# Designing a minibinder for a DUF2487 family protein

Target, a DUF2487 family protein from Jeotgalicoccus: MLYNNRDLRVLKEEIEFVDTAIVPVMNIDFDGNMLHHANNLELIQHVTVQLEKQLKGRLLITPALTIVGGNTDSLITYKDQLFEYGFKKVISLSFDAAESEGVNNIKINSIPISDMDNNMKISIINDEVKSVIKQIINVWNQ

Starting binder: SLMARQTSELAATYTEEQVAAMKAEFENKTAAARRSGDRKAVAVLDKIVDTLTLALIEIDDNN

Here is the predicted structure of the unmutated complex.
């Protein structure tokens, strides 16, 4: 499920089976690294779309959480509200370590994709997607 | 683990196209089980789809 009106209208009825929330996490600062952060945003957007597509009916992809200046308070709020709603698993997906109690963290490699040709970009995204899917399935089958 | 063994056996036995077709078939069975409220069937089918997903990844990694 994606965070849109169509999917969210049925989420409450399906929460028993859509039991995992994926929280994309972006650590940004408005400084000399903005191009690096934009590259990571493009990459995580492609990865999360593929996660939902390949793991049909198992996931909600939340809106991306933007952390400025290393403040993780909002991740705690996301986690608490998602568990309270009925999700059994909350997984954060980030380029940097984003530890929070009760949240499994999966790290994505920050690969510069913006200037790659389309075939190379697809290949890199697919490699990251495969790695993340393996880790998600491991969380589900512990 | 049992899942890891089953994954490797599927990846060694079937082609990428065969595993993708099996995955799509079991995804449809899972959707039907959800509509009927059969929680035990969904739990079993979810594990089968997880194994097929891992097998598909293993086959693709070997190409």

All structures and binding outcomes here are computed rather than measured.

## Design 1: L54V

What does shortening the binder's Leu54, in helix 3, do?

Prediction: L54V is harmless in silico, and the parent sequence stays. Leucine packs against target Lys134 and Ile137, while valine reaches only Ile137, suggesting that this Lys134 contact is dispensable.

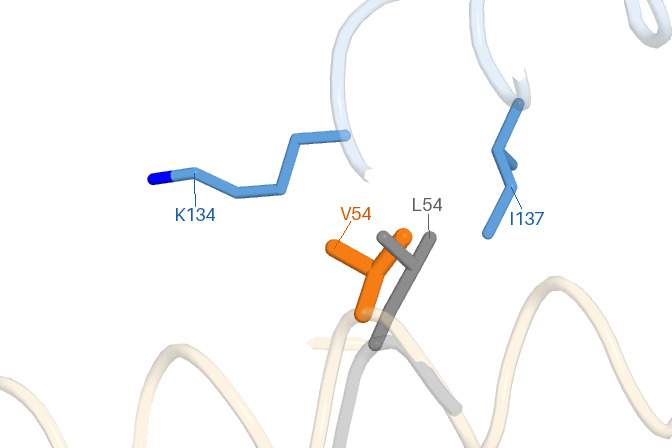
L54V beside target Lys134 and Ile137, with the old side chain gray, the new one orange and target residues blue. Throughout, dashed lines are the polar contacts of just the one model drawn; the text goes by what most predictions agree on, which may be fewer bonds.

## Design 2: V42Q

How does glutamine compare with valine at this helix 3 position?

Prediction: V42Q underperforms in silico and is dropped. Both residues touch target Phe17, so contacts alone do not explain the result. The aromatic ring may prefer a nonpolar neighbor.

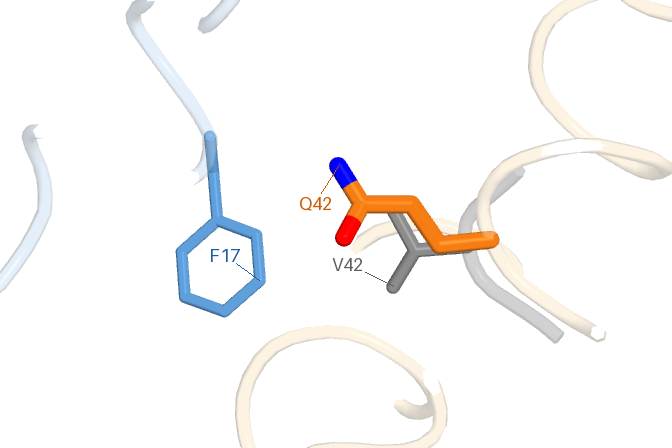
V42Q beside target Phe17.

## Design 3: D50E

What happens when Asp50 in helix 3 grows by one carbon?

Prediction: D50E outperforms by a wide margin in silico and joins the parent sequence. Glutamate keeps aspartate's salt bridge to target Arg58, packing against Ile137 and hydrogen bond to Asn141. It also reaches target Trp140, so its length probably adds packing without sacrificing charge pairing.

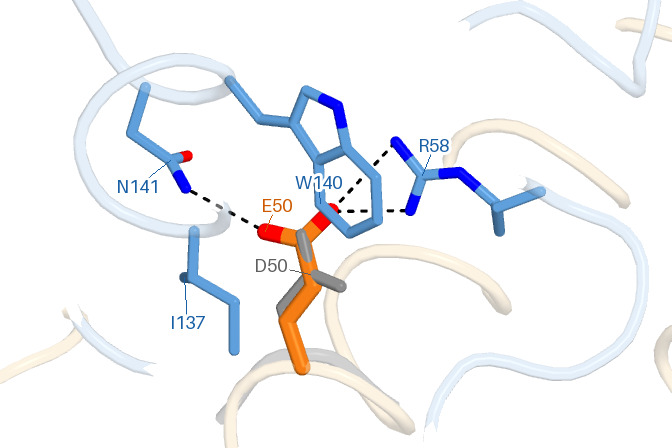
D50E with target Arg58, Ile137, Trp140 and Asn141.

## Design 4: G37K

What does giving the binder's loop residue Gly37 a side chain do?

Prediction: G37K is predicted to be helpful and is carried forward. Glycine only grazes target Phe17. Lysine lies against that ring and hydrogen-bonds to the backbone of target Glu13, plausibly anchoring the loop.

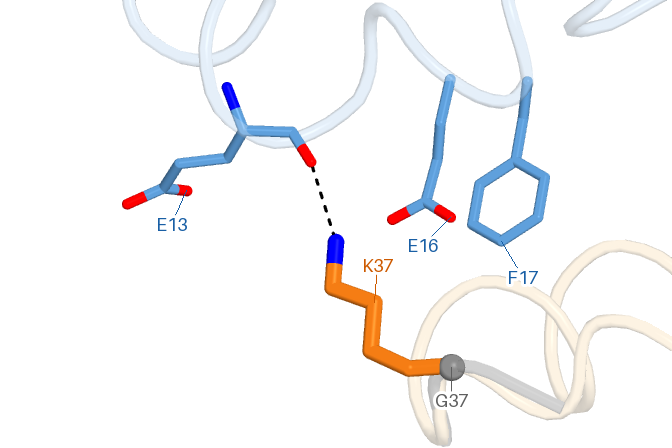
G37K near target Glu13, Glu16 and Phe17.

## Design 5: S8A/K37G/D46N

How do these mutations in helix 1, the loop and helix 3 combine?

Prediction: S8A/K37G/D46N underperforms in silico and is set aside. Position 8 has no steady target contact either way. Gly37 gives up target Glu13 and Phe17, while neutral Asn46 touches target Arg58 without aspartate's salt bridge. Either loss could contribute.

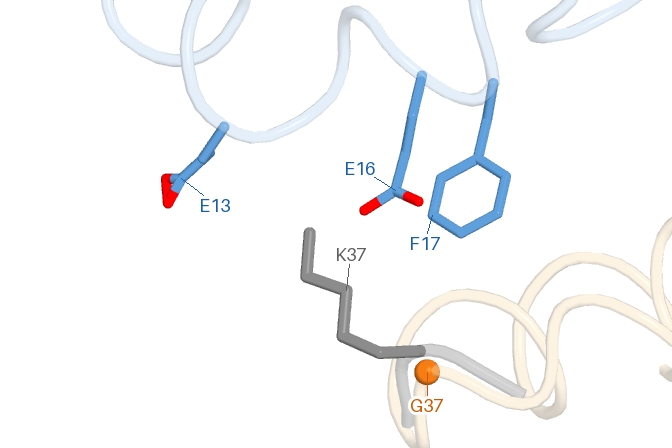
K37G near target Glu13, Glu16 and Phe17.

## Design 6: K47R/T53L/I57Q

What follows from these changes along helix 3?

Prediction: K47R/T53L/I57Q is predicted to be very harmful, so the parent sequence stands. Arg47 keeps the hydrogen bond to target Asn141, and Leu53 packs against target Leu55 and Ile133, which threonine only brushed. Gln57 retains target Lys130 but loses Ile133 and Lys134. That lost nonpolar packing is a plausible cause, though no mutation is isolated.

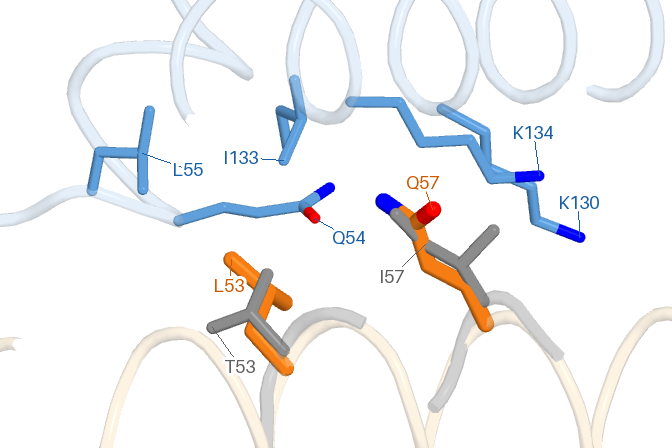
I57Q and T53L among target Gln54, Leu55, Lys130, Ile133 and Lys134.

## Design 7: E16Q

Does the charge on the binder's Glu16, in helix 2, matter?

Prediction: E16Q roughly ties with the parent sequence in silico and is not adopted here. Neither side chain makes steady contact with the target.

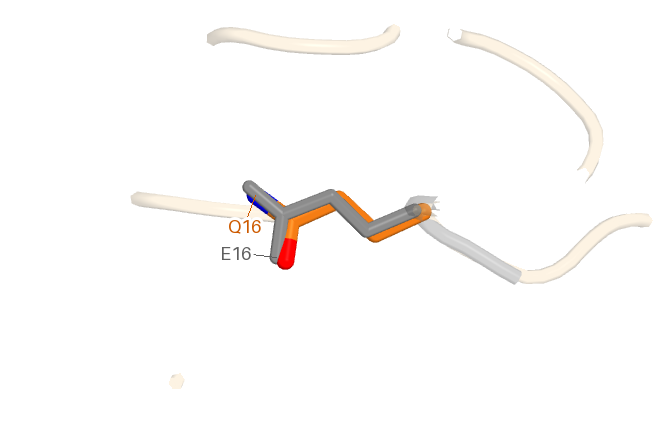
E16Q, with no target residue close enough to draw.

## Design 8: D46L

How does leucine fare in place of helix 3's Asp46?

Prediction: D46L underperforms badly in silico and is discarded. Aspartate packs against target Arg58 and pairs with its charge, whereas leucine hardly reaches Arg58 or Lys56. The mutation appears to surrender a salt bridge with little packing in return.

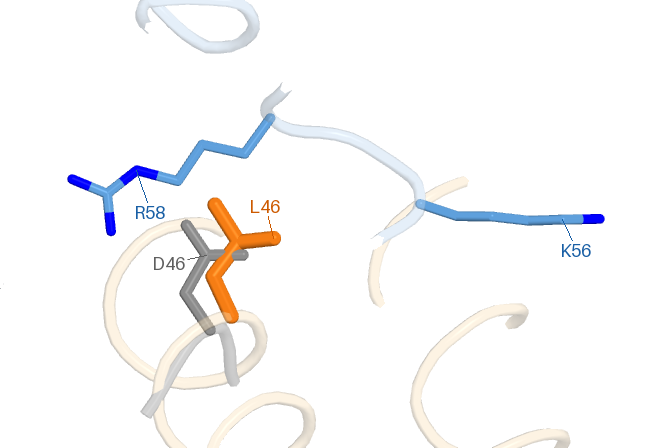
D46L beside target Lys56 and Arg58.

## Design 9: K23T/I57D/D60Y

What comes of changing Lys23 in helix 2 alongside two helix 3 residues?

Prediction: K23T/I57D/D60Y is predicted to be severely harmful and is dropped. In the parent sequence, Lys23 hydrogen-bonds to target Gln54, Ile57 rests against target Lys130, Ile133 and Lys134, and Asp60 forms a salt bridge with Lys130. The variant cannot be placed reliably on the target, so its contacts and each mutation's share are unknown.

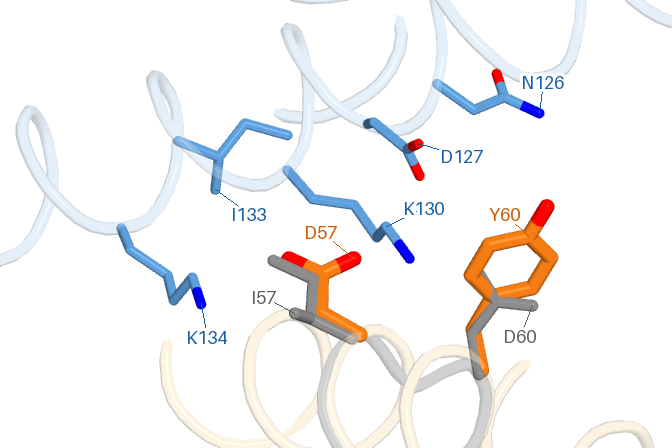
I57D and D60Y laid onto the parent's pose, near target Asn126, Asp127, Lys130, Ile133 and Lys134.

## Design 10: E16Q/A24E/I48E

What happens when E16Q accompanies new glutamates in helices 2 and 3?

Prediction: E16Q/A24E/I48E outperforms in silico and enters the parent sequence. None of these positions steadily touches the target, before or after. Binder Asp60 gains packing against target Lys130, but the contacts do not clearly explain the result. E16Q alone is neutral, which points tentatively to the other mutations or the combination.

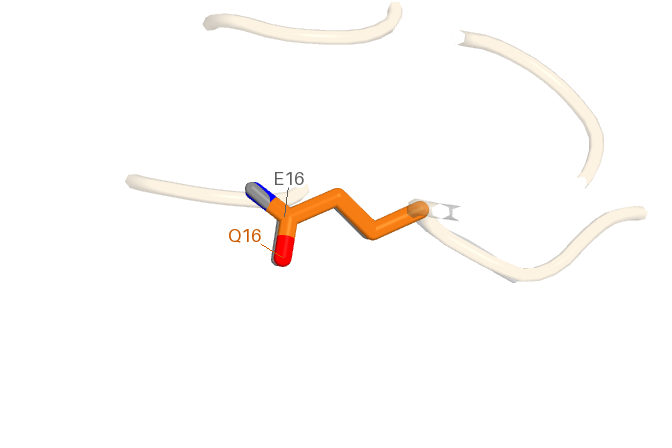
E16Q, with no target residue near enough to show.

## Design 11: K23Q/T53L/L54F

How does a neutral residue in helix 2 combine with bulkier ones in helix 3?

Prediction: K23Q/T53L/L54F greatly underperforms in silico and is not kept. Gln23 loses lysine's hydrogen bonds to target Gln54. Leu53 gains packing against target Leu55 and Ile137, and Phe54 keeps leucine's partners, Lys134 and Ile137. Lost hydrogen bonds or added bulk could be responsible.

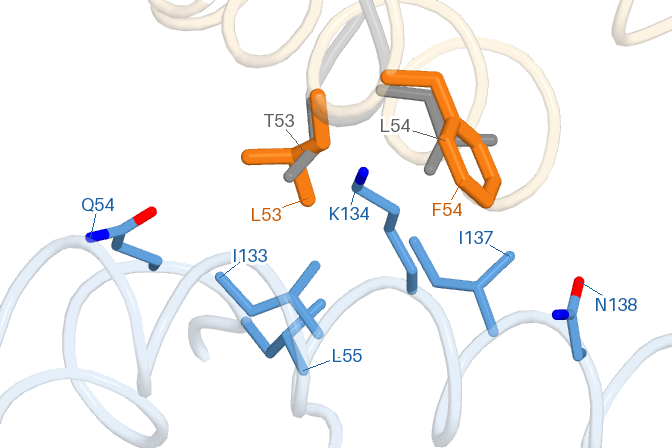
T53L and L54F among target Gln54, Leu55, Ile133, Lys134, Ile137 and Asn138.

## Design 12: E50H

What does histidine do at position 50 of helix 3?

Prediction: E50H is predicted to be harmful, so glutamate stays. Histidine still touches target Ile137 and Trp140 but loses the Arg58 salt bridge and Asn141 hydrogen bond. Binder Asp46 also lets go of Arg58. Packing alone seems insufficient here.

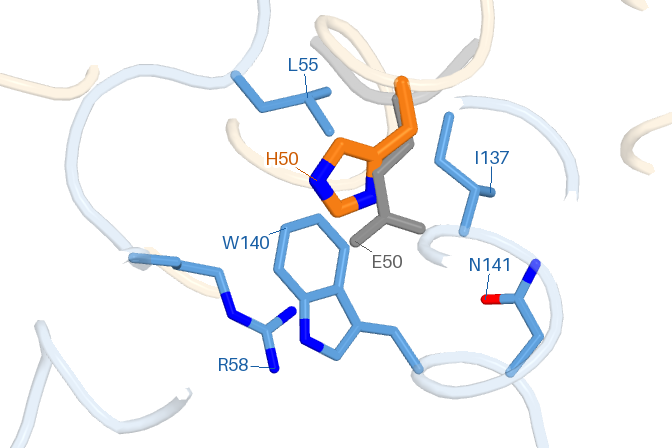
E50H with target Leu55, Arg58, Ile137, Trp140 and Asn141.

## Design 13: D46L

How does Leu46 fare in the updated parent sequence?

Prediction: D46L underperforms in silico and is again dropped. This time leucine packs against target Arg58, but that apparently does not make up for aspartate's salt bridge. Binder Lys37 also loses its hydrogen bond to target Glu13.

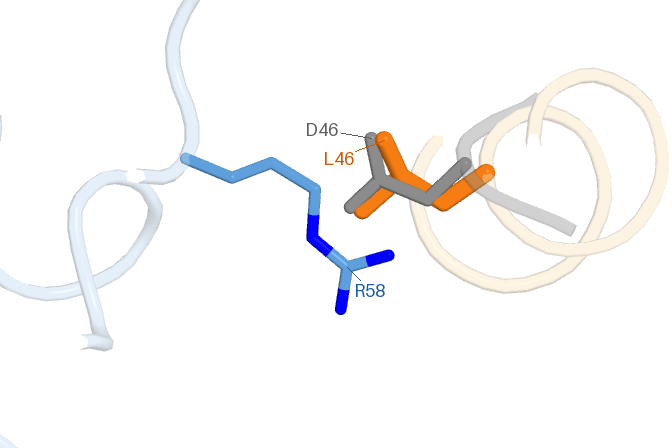
D46L beside target Arg58.

## Design 14: R34E/R39A/V42L

What do these mutations on either side of the binder's loop do?

Prediction: R34E/R39A/V42L is predicted to be very harmful and is discarded. In the parent sequence, all three positions touch target Phe17, Arg34 hydrogen-bonds to the backbone of target Lys56, and Arg39 pairs with target Glu16. The variant has no dependable binding pose. Removing both arginines may undo this patch, but the individual effects cannot be separated.

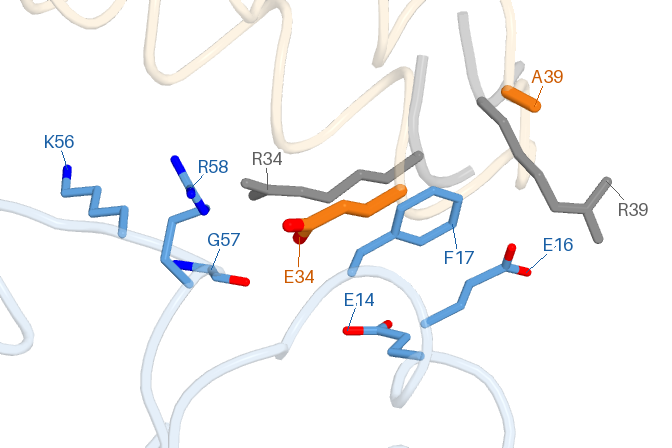
R34E and R39A laid onto the parent's pose, near target Glu14, Glu16, Phe17, Lys56, Gly57 and Arg58.

## Design 15: D61E

Does the length of the acid near the end of helix 3 matter?

Prediction: D61E is predicted to be harmless, leaving the parent sequence unchanged. The salt bridge moves from target Lys130 to Lys134, apparently an even trade.

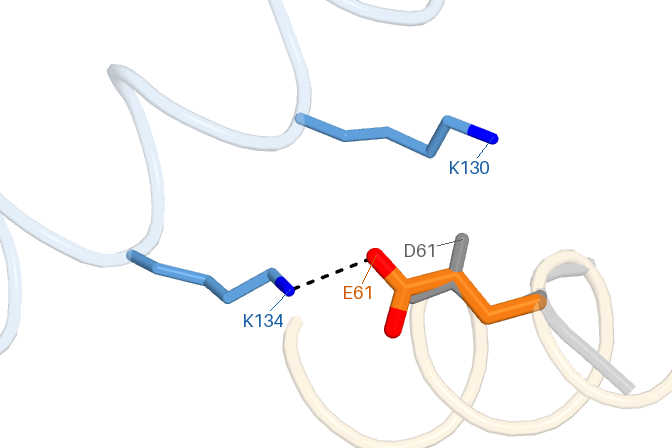
D61E with target Lys130 and Lys134.

## Design 16: D46W

How does a large aromatic residue fare in place of Asp46?

Prediction: D46W performs about level in silico, and aspartate is retained. Tryptophan loses the salt bridge but packs against both target Arg58 and Phe17. Reaching Phe17, which leucine does not do, may compensate.

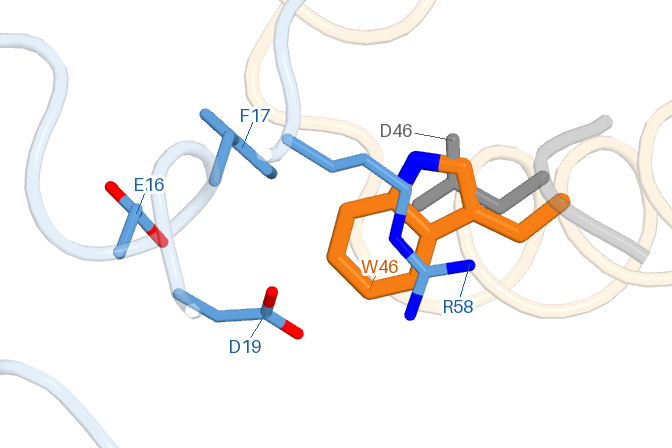
D46W among target Glu16, Phe17, Asp19 and Arg58.

## Final sequence: E16Q/A24E/G37K/I48E/D50E

The best design is design 10, which far outperforms the starting binder in silico: SLMARQTSELAATYTQEQVAAMKEEFENKTAAARRSKDRKAVAVLDKEVETLTLALIEIDDNN

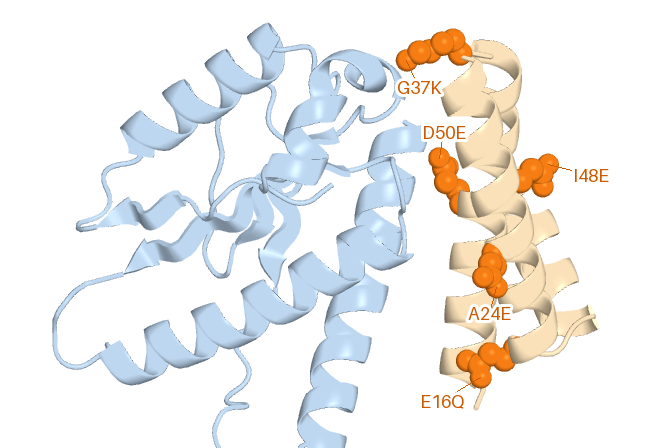
The final complex, with the target pale blue, the binder pale orange and side chains that differ from the start as orange spheres.

## What this target wants from a binder

The predictions favor an interface centered on helix 3. Binder position 50 does best with glutamate, which pairs with target Arg58, hydrogen-bonds to Asn141 and reaches Ile137 and Trp140. Position 46 accepts aspartate or tryptophan. Around target Phe17, the binder does better with valine than glutamine at 42, and with lysine than glycine at 37. Leucine or valine serves at 54, and either acid at 61.

Combined mutations suggest, less firmly, keeping the binder's nonpolar Ile57, acidic Asp60 and basic Lys23, Arg34 and Arg39. E16Q/A24E/I48E is favored as a set despite lacking steady target contacts.

The predictions argue against leucine at 46, histidine at 50, and combinations that make 57 polar or strip the binder's basic contacts. Extra packing is no guarantee: both designs with Leu53 gain contacts there yet greatly underperform in silico.